Substitutions in a nanobody modelled against competence protein J

The target is competence protein J (ComJ) from Paenibacillus.

Target sequence: MQHTKMTQEVDLTISHHQIQVRSRDFDEDLCQWGETNIKQGVVIHPGYLTFDPIPDDAFGAWVKLALKEAFIEDPNAQRRMVVPFDVLDPGKLELLSVMSHAAIELPLQAGRYALYFEICEDEEVYYRLTFVHEGERVLARYLMDDEWGGQAGEALTLGYC

Starting nanobody sequence: QVQLQESGGGLVQAGGSLRLSCAASGRINSNFVMGWYRQAPGKERELVATILGEIRINYADSVRGRFTIARDNAKNTVYLQMNSLNPEDTAVYYCNALNLSFEYPSEGEYWGQGTQVTVSS

Computed backbone of the complex, before any changes:
Amino acid sequence: MQHTKMTQEVDLTISHHQIQVRSRDFDEDLCQWGETNIKQGVVIHPGYLTFDPIPDDAFGAWVKLALKEAFIEDPNAQRRMVVPFDVLDPGKLELLSVMSHAAIELPLQAGRYALYFEICEDEEVYYRLTFVHEGERVLARYLMDDEWGGQAGEALTLGYC
Amino acid sequence: QVQLQESGGGLVQAGGSLRLSCAASGRINSNFVMGWYRQAPGKERELVATILGEIRINYADSVRGRFTIARDNAKNTVYLQMNSLNPEDTAVYYCNALNLSFEYPSEGEYWGQGTQVTVSS
């Protein structure tokens, strides 16, 4: 039995308004930003998510990945949202920015997850991506009020919009 | 396929204002991050401002409150309104466009030739 890695940290070069999580190959049609996508800070497709990291400068930032039985909030979060994420092909799980790629090494199986995305700042900006296995599809929504227009409980629109 | 042409640069006295324009040839849509960068002599090129769509805007700290980026998709043009200019704003200003729909930046990033802004005391 393989030892299970439940957390992973990636020093990702963040640039150009994109942090992507996908379980399938690149598809130009799935990374389009419409006006509502821009306002809400995320593009949501099955197995293909693109988050706005908010800070615009090109910079290195830690992205902390975790597979957990239950979500635990980061007290340093400035934005928090939950979105549905489908693992379509576990062999193609990747975390990306425009300039950087990293394989997701968590033991995610094909299936449905809730993915919690947090933009956090202590001394520096960092990101958290927490996967929680779910049998039912979560409602995509903000989980806190934030300075960029997010309101706790407000739904996020799926797909290109 | 996209070509960017800056205009509006020139000489201005400290405290003055200028408006830079960047006209694009080719299709620019909401998936493009448009931006202004500048490079002063002997310094690295630095970000000034970016805009995604018409509403996702960021500014460098050194220009926040003085510069305004805006985008007119009907005219395929992005603007930089520069107010309260000081000599440290002297640089070549470059327009940049990045199409977020390309997997590789070299296939989706475009630069203008630059326009000189000189702020005299």

The structures and binding effects described here, however plausible, are computed and have not been measured.

The first candidate, R56T+L98N, is predicted to bind worse than the starting nanobody, which remains the template for further substitutions. In CDR2, R56 forms a salt bridge with target D52, hydrogen bonds to the backbone of target I54, and lies against target H17, I38 and I54. In CDR3, L98 meets target H16. The variant cannot be placed reliably, but threonine lacks arginine's reach and charge, and asparagine removes a hydrophobic surface, so either change could contribute.

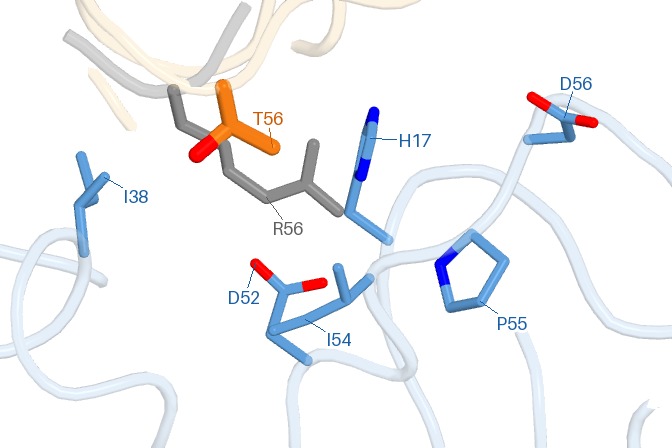
R56T is shown near target H17, I38, D52 and I54, with the old side chain gray, the new one orange and target residues blue. Only one of the repeated predictions is pictured each time, with dashes for its possible hydrogen bonds; the discussion ignores those that don't recur across predictions.

L100Y+F102L is disfavored by the calculation. Binder L100 rests against target H16, Q18 and W33, whereas F102 only grazes target F26. No dependable binding geometry emerges; one possibility is that tyrosine is too bulky for the leucine's site.

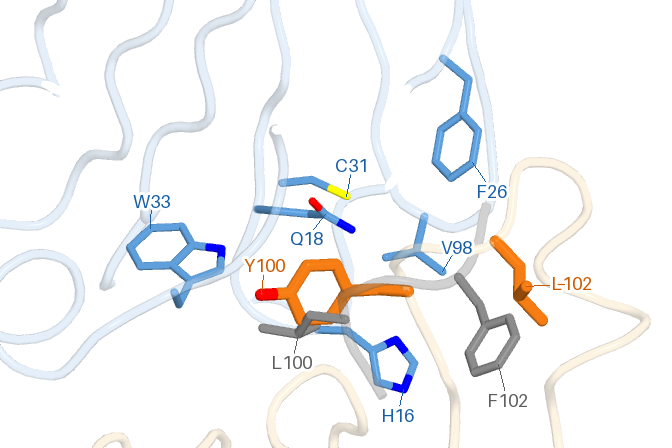
L100Y+F102L is shown with target H16, Q18, F26 and W33.

S30N+N58K is predicted to bind much more tightly and becomes the template. In CDR1, position 30 trades a hydrogen bond to the backbone of target W33 for packing against target I38. In CDR2, K58 stays against target D56, but its hydrogen bond moves to the backbone of target A58. A long, positive side chain plausibly suits this acidic loop, although the two substitutions are not tested separately. Elsewhere, binder L52 gains contact with target W33 as L100 loses it, and binder R56 leaves target I54 to hydrogen bond with the backbone of target I38 and K39.

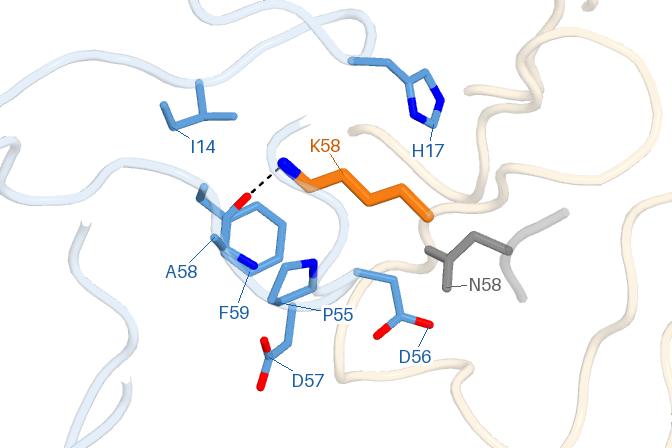
N58K is shown beside target H17 and the loop from P55 to F59.

S101T+F102Y is predicted to improve binding, and both substitutions are carried forward. Binder position 101 gives up a hydrogen bond to target Q32 and instead sits against target C31, perhaps helped by threonine's extra methyl group. Y102, like the phenylalanine before it, has only marginal contact with target F26. The gain cannot be assigned to either change alone.

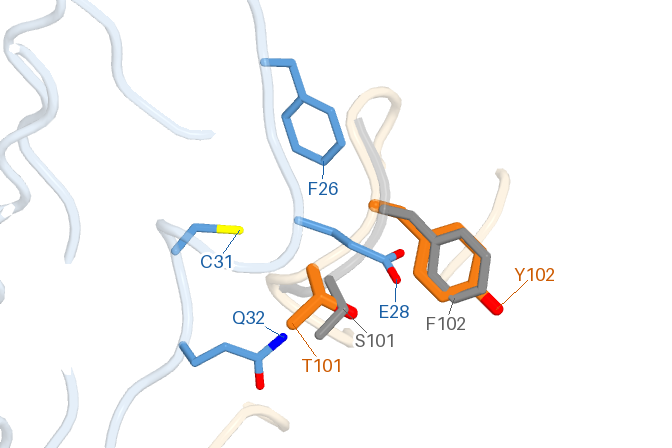
S101T+F102Y is shown with target F26, E28, C31 and Q32.

L52D+Y102Q is predicted to be severely damaging. Binder L52 nestles among target H17, W33 and I38, while Y102 is peripheral. The variant has no reliable modelled complex, but placing a carboxylate against this largely nonpolar patch is a likely cost.

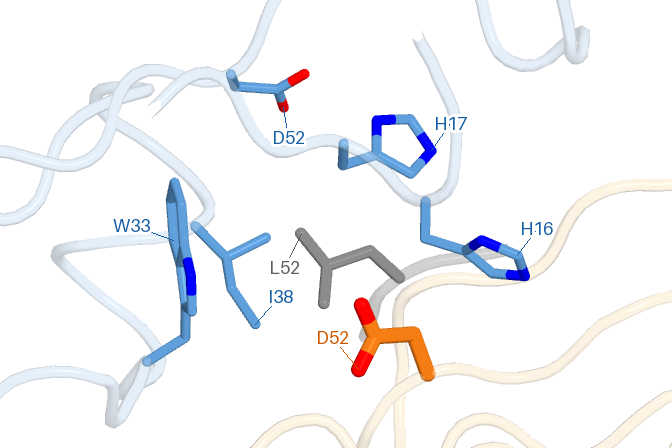
L52D is shown among target H17, W33, I38 and D52.

The calculation strongly disfavors K58D+T101A. The new aspartate keeps the lysine's packing against target H17 and D56 and hydrogen bonds to H17, but it brings a negative charge close to that of D56. Alanine at binder position 101 only brushes target C31, and binder L52 loses target W33, although R56 gains a backbone hydrogen bond to target I54. Charge repulsion and lost packing may both contribute.

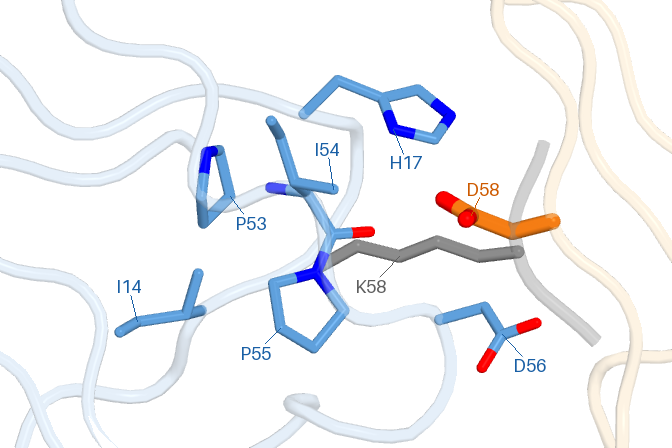
K58D is shown with target H17, I54, P55 and D56.

I55L+E103T is predicted to bind far more weakly. In the template, I55 lies against I38 and K39 on a target helix, and E103 against target F26. The variant's placement is too uncertain to reveal new contacts. Leucine's different branching may fit the helix poorly, or threonine may be too short to replace the glutamate.

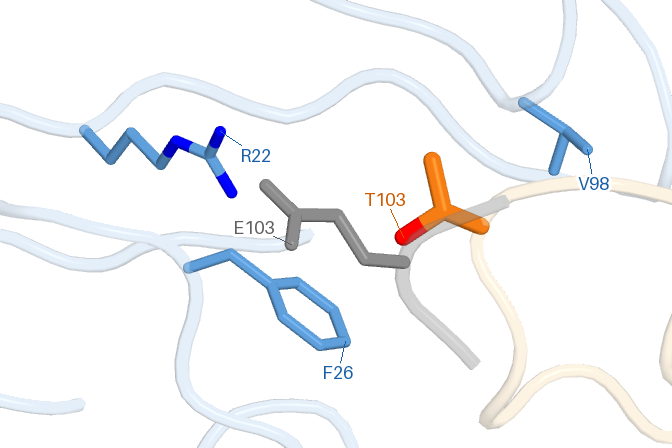
E103T is shown near target R22, F26 and V98.

For I51F+E103L, the prediction is much worse binding, with no well-defined complex. Binder I51 scarcely reaches target H17, so a large ring there might act by disturbing CDR2 itself. Leucine could in principle still cover target F26, but like threonine it removes the charge of E103, which pairs with target R22 in the starting model. That charge may matter, though neither candidate isolates it.

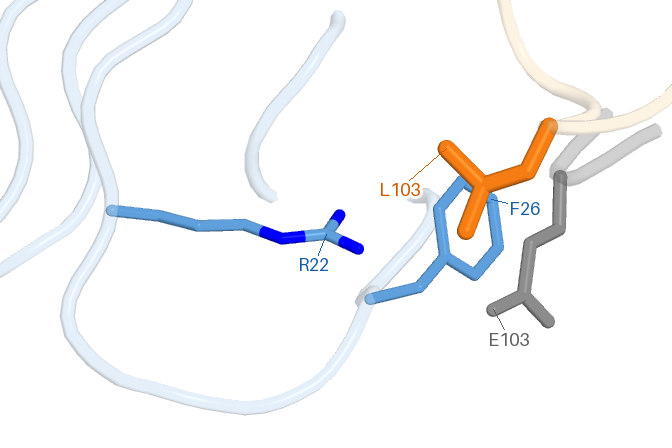
E103L is shown near target R22 and F26, with the variant laid onto the template's pose.

R56Q+P105T is predicted to impair binding severely. Template R56 contacts target H17 and I54 and forms the salt bridge with target D52, while P105 rests on target V98. No trustworthy arrangement is found for the variant. Neutral glutamine cannot keep the salt bridge, and removing proline may loosen CDR3.

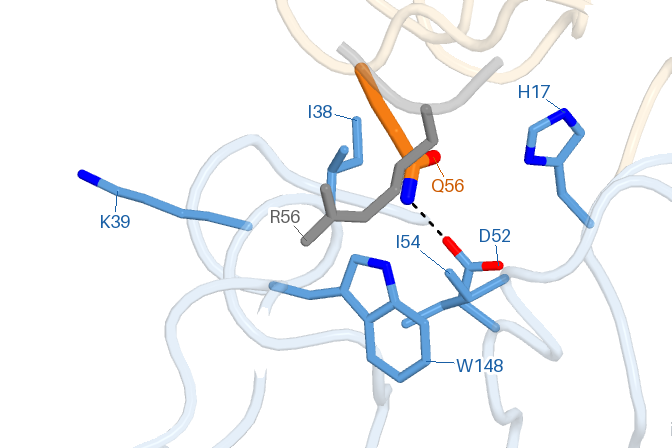
R56Q is shown with target H17, I38, D52 and I54.

Y59F+L98I is predicted to bind worse. Binder position 59, previously in slight contact with target D56, now forms a backbone-to-backbone hydrogen bond with it, and binder K58 gains a bond to the backbone of target P55. Isoleucine retains the leucine's contacts with target H16 and V98. These contacts do not explain the loss.

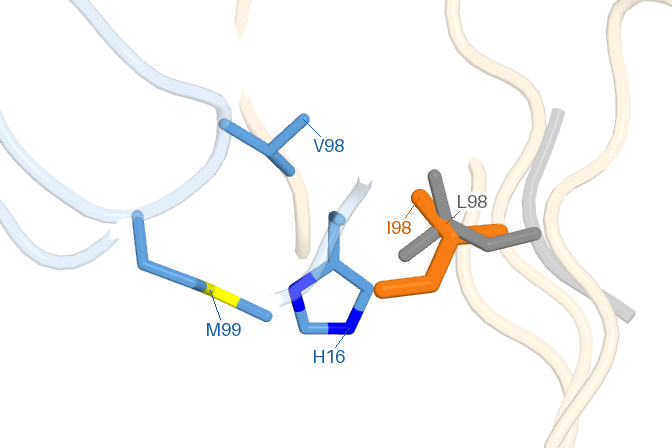
L98I is shown against target H16, V98 and M99.

R56K+P105I is strongly disfavored by the calculation. It alters the residues that engage target D52 and V98, and the new side chains cannot be located with confidence. Lysine preserves the positive charge, so arginine's length and flat, hydrogen-bonding end may be important. Alternatively, the loss of P105, shared with R56Q+P105T, could account for both results.

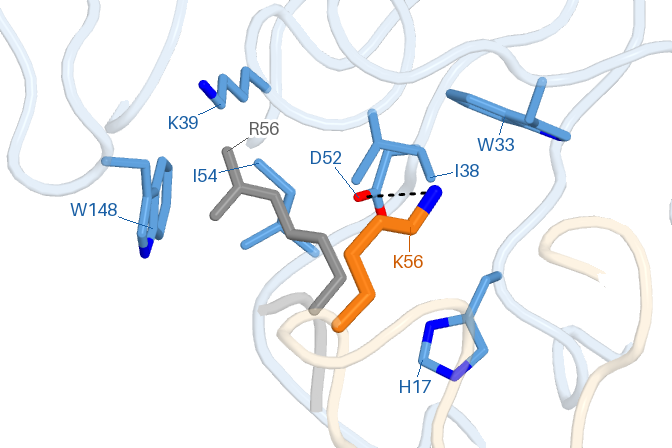
R56K is shown with target H17, K39, D52 and I54.

Much weaker binding is predicted for Y59E+L100N. Binder E59 makes no persistent contact where tyrosine lightly touched target D56, and N100 meets target Q18 as leucine did. The contacts change too little to explain so large an effect, although added negative charge near the acidic loop and lost hydrophobicity at position 100 are both plausible costs.

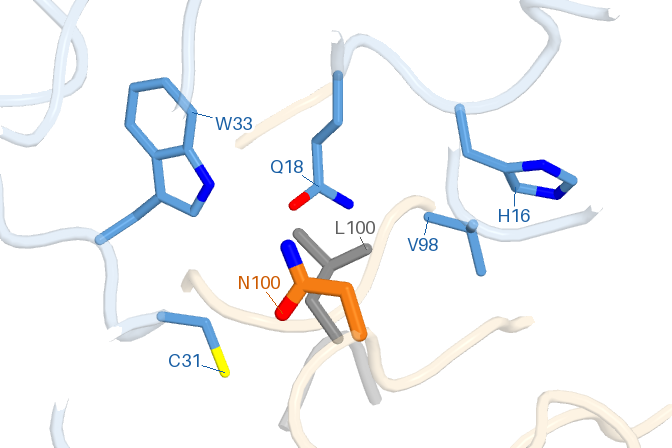
L100N is shown near target H16, Q18 and W33.

I55P+L100F is predicted to be highly damaging. It replaces the binder side chains lying against target I38, K39 and Q18, and the resulting complex is poorly defined. Proline may distort the CDR2 turn, while phenylalanine, like tyrosine earlier, may be too large at position 100.

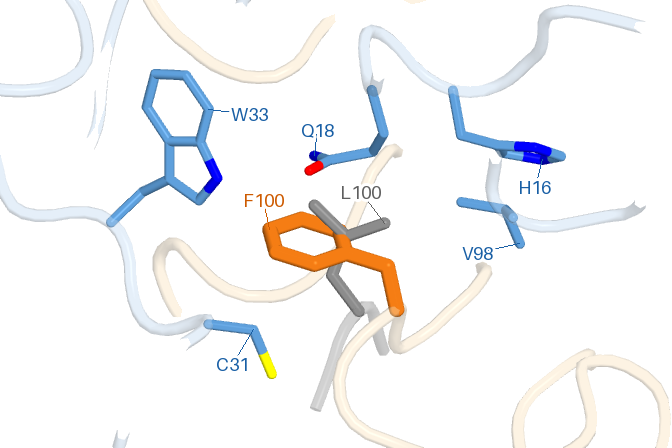
L100F is shown near target H16, Q18, C31 and W33.

I57T+E107D is predicted to be advantageous and becomes the template. Binder position 57 remains at the fringe of target H17 and D56, now also grazing I54, and position 107 has no lasting target contact before or after. The main gains lie elsewhere: framework residues L47 and R64 meet target F59 and D57, respectively, and binder K58 hydrogen bonds to the backbone of target P55. The effect may therefore be indirect, through a small shift against this target loop.

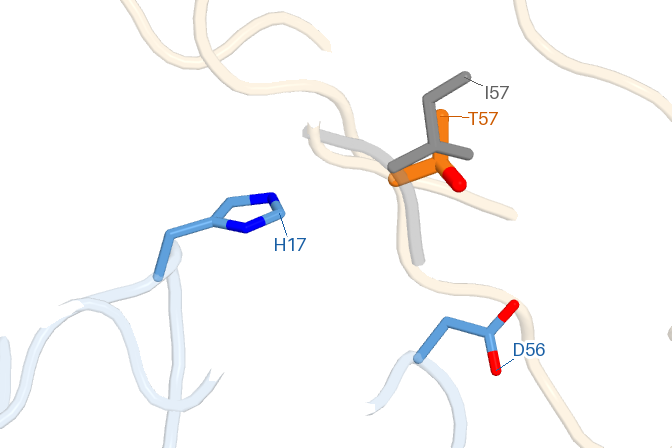
I57T is shown beside target H17 and D56.

L98V+E109Q is predicted to impair binding and is not retained. The shorter valine still reaches target H16 but loses target V98. Binder Q109 just skims target M99, where glutamate made no consistent contact. Reduced hydrophobic packing is a reasonable, though unisolated, explanation.

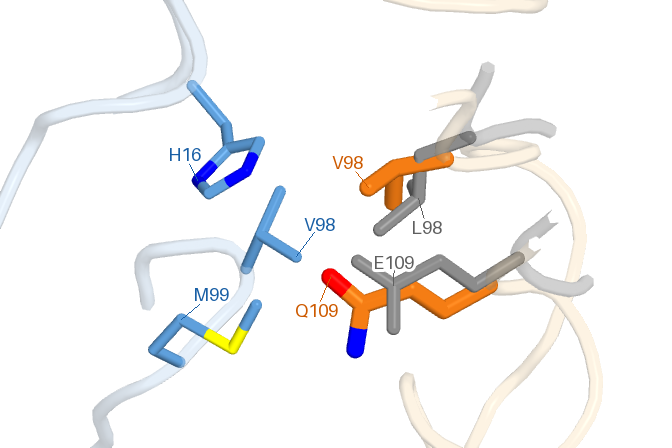
L98V+E109Q is shown with target H16, V98 and M99.

The best design overall is S30N+I57T+N58K+S101T+F102Y+E107D. It is predicted to bind much better than the starting nanobody, and its interface is modelled with moderate confidence.

Final sequence: QVQLQESGGGLVQAGGSLRLSCAASGRINNNFVMGWYRQAPGKERELVATILGEIRTKYADSVRGRFTIARDNAKNTVYLQMNSLNPEDTAVYYCNALNLTYEYPSDGEYWGQGTQVTVSS

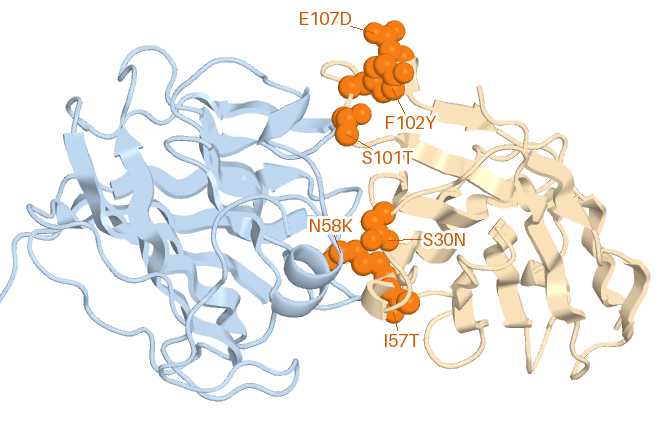
The whole final complex is shown with the target pale blue, the binder pale orange and the side chains that differ from the start as orange spheres.

The predictions favor a binder that meets ComJ's acidic residues with positive side chains: arginine at 56 for target D52, and lysine at 58 with framework R64 for the loop around target D56. Backbone hydrogen bonds add support, from binder N31 to target W33 and from binder Y59 to target D56. Aliphatic residues carry much of the packing, with L52 and I55 around target I38, L98 against target H16 and V98, and L100 against target Q18. Binder N30, T101, E103 and P105 extend the interface to target I38, C31, F26 and V98, respectively.

The calculation disfavors candidates with acidic residues at binder positions 52, 58 or 59, aromatic or polar residues at 100, or replacements of I55, R56, L98, E103 or P105, including conservative ones at 55, 56 and 98. Because every candidate pairs two substitutions, these preferences for individual positions remain inferences.